# Shaping a minibinder against an Actinomycetota deaminase

The starting design, a 69-residue minibinder, laid its first helix and first strand against the C-terminal region of a CMP/dCMP-type deaminase domain-containing protein from Actinomycetota. All structures and binding effects described here came from computation, not experiment.

Target sequence: MRDVQRTTDWDEYFLNIARETARRSNCTRRQHGAVIVKNRRIRSTGYNGAPSGHPHCDEGACPRASSEAASGWGHDNCIAIHAEANAILYSAPEEREGASIYITGVPCFGCAKFIANSGIGEVVATGATYDDWDRVRRFLLDCDVRVRLL

Starting binder: QEITDNLIMEIIAKLKKKGIFVSVSENLKGKKIYLRIRYPGEDEFEERSYDYEKGYEEVYAALQEILNS

A model of the two together, with the target as the first chain:
């Protein structure tokens, strides 16, 4: 039996759960996960995917899967709901107030707007950035949402 | 030449492989950037602060020094 090494860092623990959540995504380009945490308890999870009731992205329903758009490009053309938006949507408002959201990437501007108005107090982000990220990060900070890079 | 968030997160990932946990955040009102570091075997994070104007350059340099030590 392989030795199992205990995760001793809370940020790494929650980020790893967000990564595992990402594995549920049916997106053919990028899989993302998000976890909302308050008082070291998970309040919600989300992964990117087509809206409930819509055919899945890996079933030929995704316009981006049939286009050659670069990763991160054309966010508004994708029918998939982003991981962080889903995590917020499926959380109770009182459970997310002042919480941290762990994301397997950096949020797009659309999701940053949802985060800013959701009561979440902190974004914990990792992964690759995109050209417009500096503007989005500043927007979050202006809304008193702390951005912490791992 | 410019220090980006992507460069910061890349070096954080390398430090994590050495068991060194790091986060970088900023406080716009105080005009500070905060670097938090936890070394293997320690229970608490060391915190360093930098002035916002030069902070990312200083943070990146500090992280490189830690990585190369």
């Amino acid at each position: 039996m392989r030795d199992v090494q205990r995760t001793t860092d809370w940020d790494e623990y929650f980020l790893n759960i967000a990564r595992e959540t990402a594995r549920r995504s049916n997106c053919t380009r990028r899989q993302h996960g998000a976890v909302i945490v308050k008082n070291r308890r998970i309040r919600s999870t989300g992964y990117n995917g087509a809206p409930s009731g819509h055919p899945h992205c890996d079933e030929g329903a995704c316009p981006r899967a049939s286009s050659e758009a670069a990763s991160g490009w054309g966010h508004d053309n994708c029918i998939a709901i982003h991981a962080e938006a889903n995590a917020i949507l499926y959380s109770a408002p009182e459970e997310r107030e002042g919480a941290s959201i762990y994301i397997t990437g950096v949020p797009c501007f659309g999701c940053a707007k949802f985060i800013a108005n959701s009561g979440i107090g902190e974004v914990v982000a990792t992964g690759a950035t995109y050209d417009d990220w500096d503007r989005v990060r500043r927007f979050l900070l202006d809304c008193d949402v702390r951005v912490r890079l791992l | 030449q410019e220090i980006t968030d992507n460069l910061i997160m890349e070096i954080i990932a390398k430090l994590k492989k050495k068991g060194i946990f790091v986060s970088v955040s900023e406080n716009l009102k105080g005009k500070k950037i905060y670097l938090r570091i936890r070394y293997p075997g320690e229970d608490e994070f060391e915190e360093r602060s930098y002035d916002y104007e030069k902070g990312y350059e200083e943070v990146y340099a500090a992280l490189q020094e830690i990585l190369n030590s």

From the binder's helix, D5 engaged target W133 and R137, while M9 and I12 rested against a patch that included target L149 and L150. On the strand, V24 paired its backbone with target L149, and E26 formed a salt bridge with target R137. Every substitution below was made in the binder.

## The strands and the charged rim

Trial 1 introduced F21Y and S25N, written F21→Y/S25→N. F21 had rested on target D9 and E12, and S25 on target R148. The predicted effect was strongly negative. No reliable pose emerged, so neither substitution could be singled out.

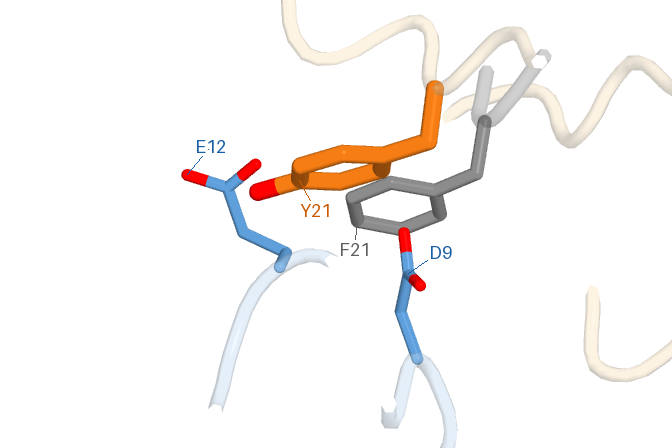
F21→Y beside target D9 and E12, with the old side chain gray, the new one orange and target residues blue. Only one of the repeated predictions is pictured each time, with dashes for its possible hydrogen bonds; some don't hold up in repeat predictions, and the text doesn't count them.

Trial 2 combined I12→V/R38→E. I12 had touched target L150, while R38 had a salt bridge to target D9 and a hydrogen bond to the target's T8 backbone. Predicted binding was greatly reduced, again without a trustworthy pose. An acid facing D9 may have been repelled, though the smaller valine could also have mattered.

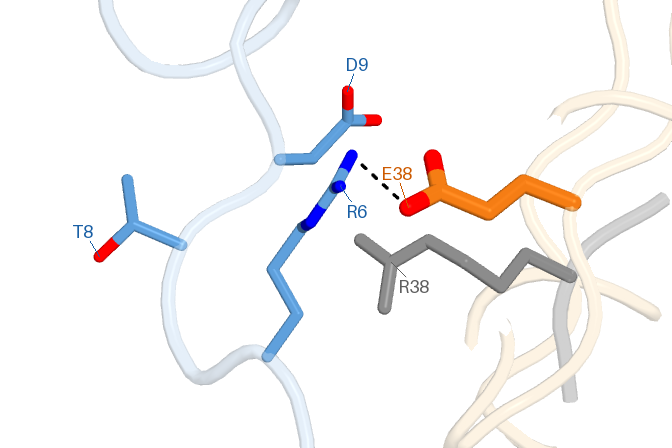
R38→E with target R6, T8 and D9.

Trial 3, Y52→E, altered a loop residue that only grazed target R138. It was predicted to strengthen binding and became the running best. The glutamate formed a salt bridge with R138, suggesting that a complementary charge served better than a glancing ring.

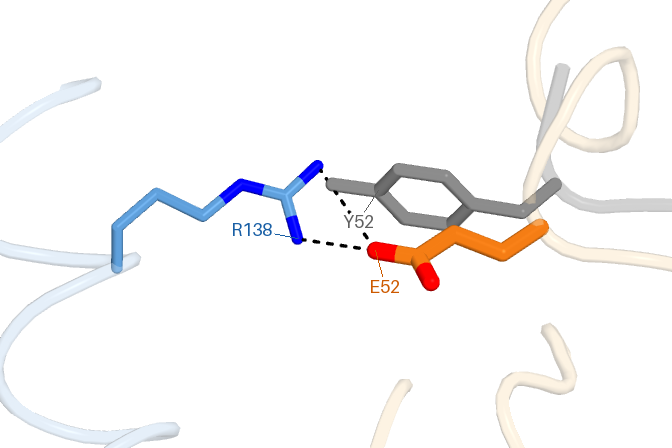
Y52→E with target R138.

Trial 4 made K16→R/V22→A. K16 had formed a salt bridge with target E12, close to the like charge of target R19, and V22 had brushed target L149 and L150. Predicted binding improved, and both substitutions were kept. R16 still lay against E12 and near R19 but lacked the salt bridge, while A22 only skimmed L150. These contacts did not explain the gain, although new ones from binder Q1 and E2 may have helped.

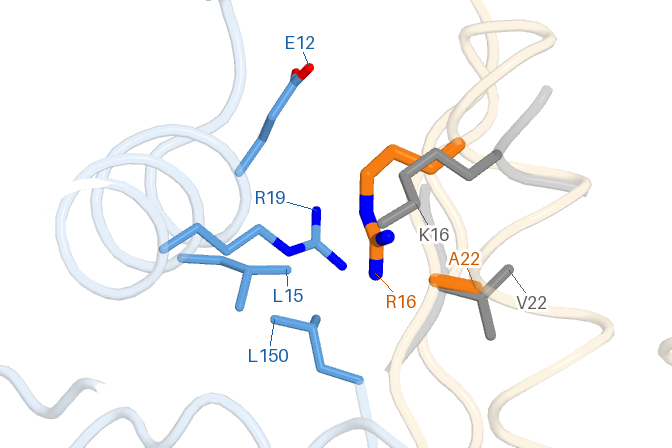
K16→R/V22→A with target E12, L15, R19 and L150.

## The first helix and its surroundings

Trial 5, M9→L, changed a helix residue nestled against target T126 and L149. The variant was predicted to bind worse. Leucine reached the same residues, but binder E2 lost its hold on target T129, D131 and W133. Perhaps flexible, unbranched methionine seated the helix better.

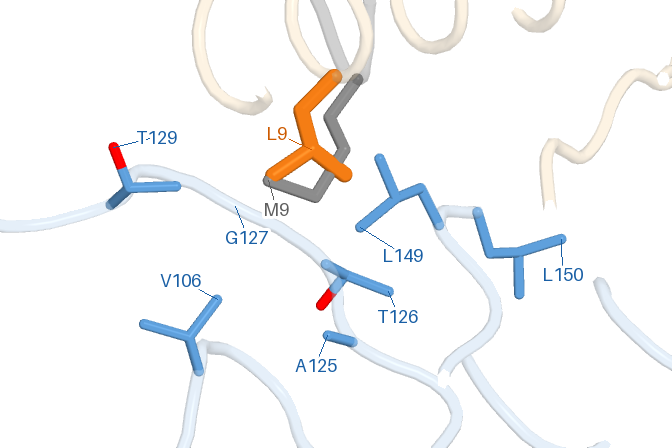
M9→L among target V106, A125, T126, G127, T129, L149 and L150.

Trial 6 tested E47→V on the third strand, where the glutamate had no lasting target contact. Predicted binding was essentially unchanged, so the running best stood. Valine also stayed clear of the target.

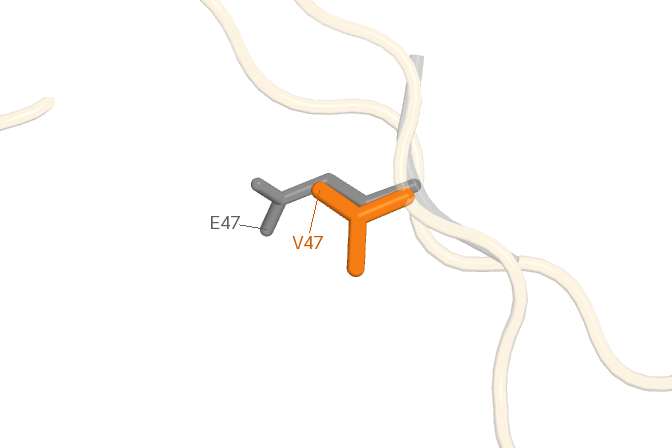
E47→V, with no target residue close enough to draw.

In trial 7, E2→P replaced a residue that lay against target D131 and W133 and made a backbone hydrogen bond to target T129. The predicted effect was about neutral, and it was not retained. Proline kept none of those contacts, but binder N6 regained a hydrogen bond to T129, possibly compensating.

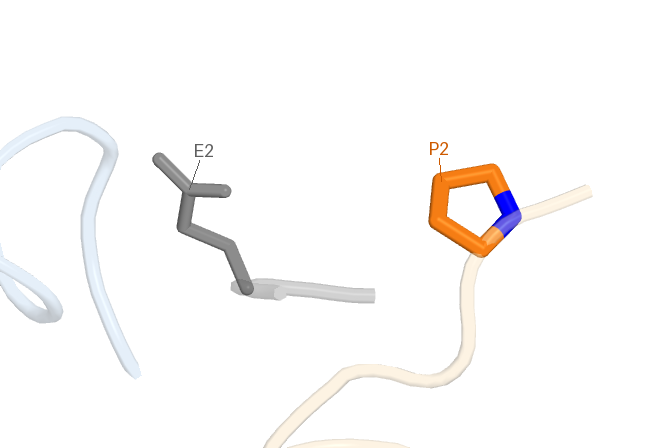
E2→P, with the old binder laid onto the new pose and no target residue near enough to draw.

Trial 8 paired M9→L/N27→Y. M9 sat on target T126 and L149, while N27 had no steady partner. The pair was predicted to weaken binding. Y27 reached target R146 and binder E26 gained backbone pairing with target V147, but these apparently could not offset the cost of leucine.

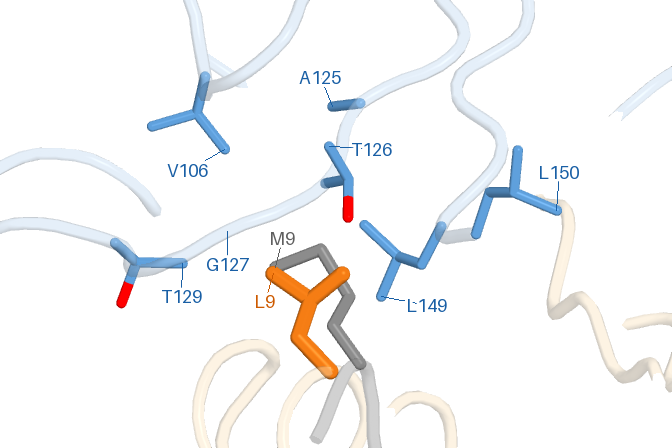
M9→L with target T126, L149 and neighboring residues.

Trial 9, I12→F, enlarged the side chain resting on target L150. Predicted binding hardly moved, and isoleucine stayed. The ring touched both target L149 and L150, so there seemed to be room for bulk but little reward.

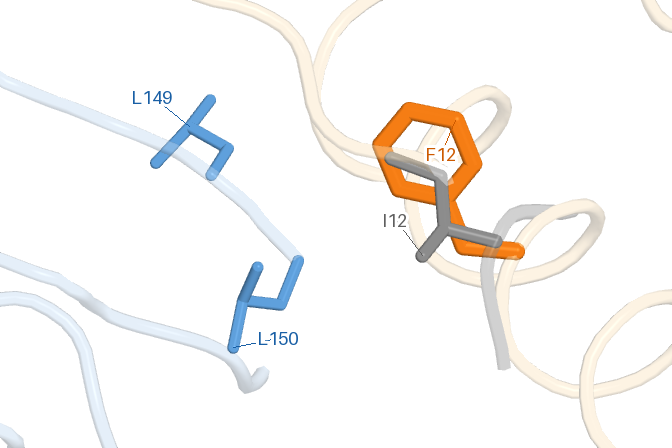
I12→F with target L149 and L150.

Trial 10 brought N6→Q/G30→D. N6 had leaned on target T129 and hydrogen-bonded to its backbone, while G30 had no persistent contact. The predicted effect was positive, making this the running best. Q6 kept those interactions, added another hydrogen bond to T129 and reached target A128, whereas D30 found no partner. Glutamine's extra length was a plausible cause, though it was never tested alone.

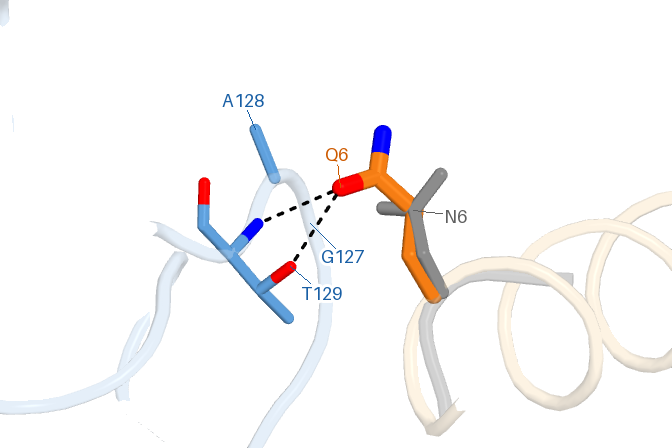
N6→Q with target G127, A128 and T129.

Trial 11 applied M9→L/N27→Y to this new background, where M9 still met target T126 and L149 and N27 remained unengaged. Predicted binding was reduced. Y27 touched target D144 and R146, but binder L28 lost target R138 and D142, and binder D5 no longer packed against target R137. Leucine may again have shifted the binder's seating.

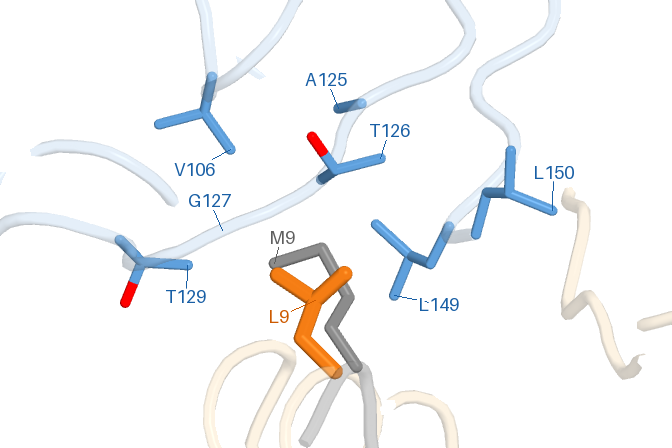
M9→L with target T126, G127, T129, L149 and their neighbors.

## The second strand and the loops

Trial 12 made R38→M/E52→L. R38 held its salt bridge to target D9, while E52 by then had no steady contact. This design was predicted to bind worse. M38 merely lay against D9 and L52 stayed unengaged, so losing a polar partner for the aspartate was the likelier cause.

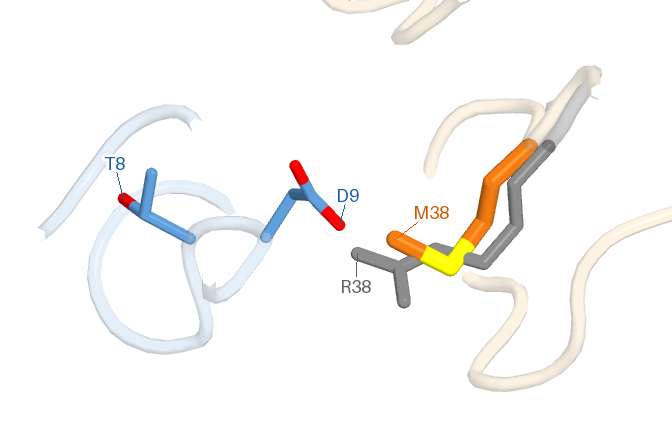
R38→M with target T8 and D9.

Trial 13, I12→L/R38→N, changed the residues touching target L150 and D9, respectively. Predicted binding was about the same, and neither was carried forward. L12 reached target L149 as well as L150, and N38 hydrogen-bonded to target D9 and D11. A neutral donor could apparently stand in for arginine, unless leucine masked a loss.

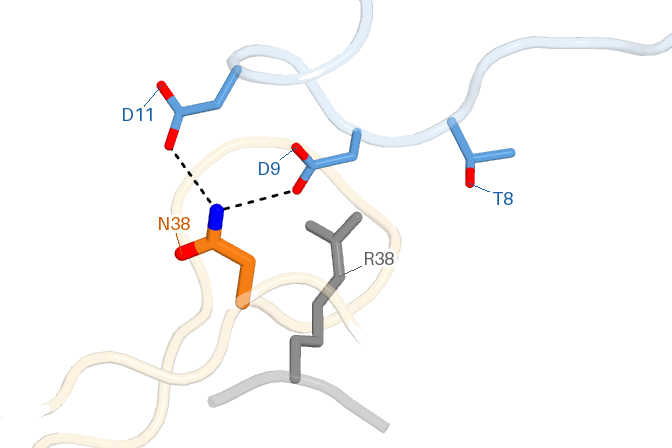
R38→N with target T8, D9 and D11.

Trial 14 combined S25→L/L28→F. S25 had hydrogen-bonded to target R146 and rested on target R148, while L28 lay across target R138, L141 and D142. The pair was predicted to weaken binding sharply. L25 touched both its arginines but could offer no side-chain hydrogen bond, and F28 retained only L141. Either loss might have been responsible.

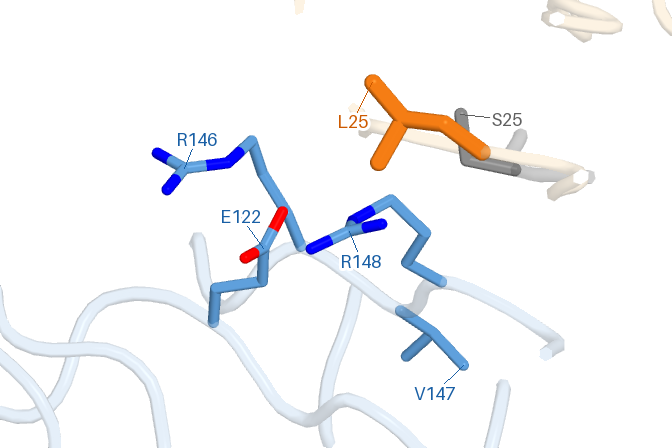
S25→L with target E122, R146, V147 and R148.

## Where the helix meets the first strand

In trial 15, R16→F/A22→Y replaced an arginine near target R19 and an alanine just grazing target L149 and L150. The variant was predicted to bind far worse and yielded no dependable pose. The rings may have crowded this corner, but there were no contacts to check.

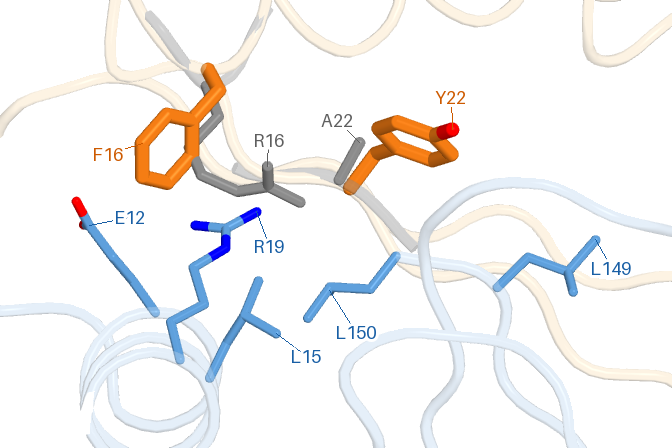
R16→F/A22→Y laid onto the earlier design's pose, with target E12, L15, R19, L149 and L150.

Trial 16 made M9→I/R16→L, at the residue on target T126 and L149 and the one near target R19. The predicted effect was negative. I9 added target G127 to methionine's contacts, and L16 only brushed target E12. Removing the like charge did not rescue the pair, and branching at position 9 may again have been costly.

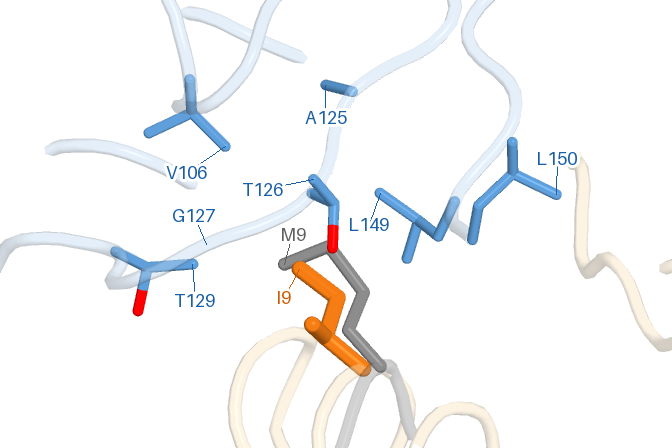
M9→I with target T126, G127, L149 and surrounding residues.

## What this target wants

The best design came from trial 10 and carried N6→Q/K16→R/V22→A/G30→D/Y52→E. It was predicted to bind far better than the start, with a confidently modelled interface.

Final binder: QEITDQLIMEIIAKLRKKGIFASVSENLKDKKIYLRIRYPGEDEFEERSYDEEKGYEEVYAALQEILNS

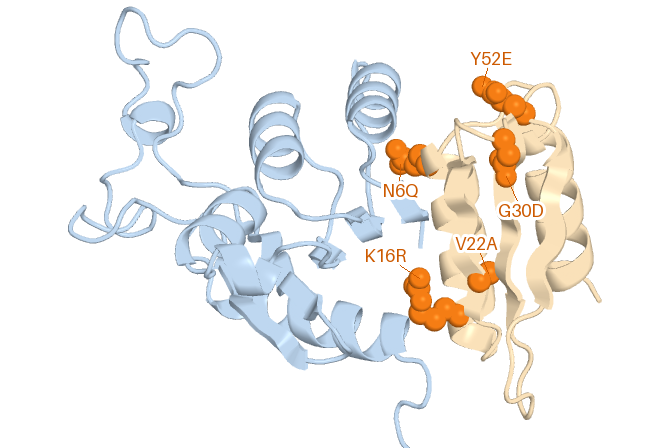
The final complex, with the target pale blue, the binder pale orange and side chains that differ from the start as orange spheres.

The predictions favored a hydrophobic center: methionine at binder position 9 against target T126 and L149, and isoleucine or a similarly large or larger nonpolar residue at 12 against target L150. The V24 backbone pairing and the acids D5 and E26 at target R137 persisted, though none was tested by substitution.

Around that center, the favored binder had glutamine at 6 for target T129, phenylalanine at 21 over target D9 and E12, serine at 25 for target R146, leucine at 28 across target R138, L141 and D142, and a hydrogen-bond donor at 38 for target D9. Arginine at 16 and alanine at 22 helped as a pair. Glutamate at 52 helped when introduced, although its salt bridge did not last.

The predictions argued against branched residues at 9 and, on evidence from paired substitutions only, against acidic or nonpolar residues at 38, aromatics at 16 and 22, and added bulk at 21, 25 and 28. Additional contacts alone did not ensure better predicted binding.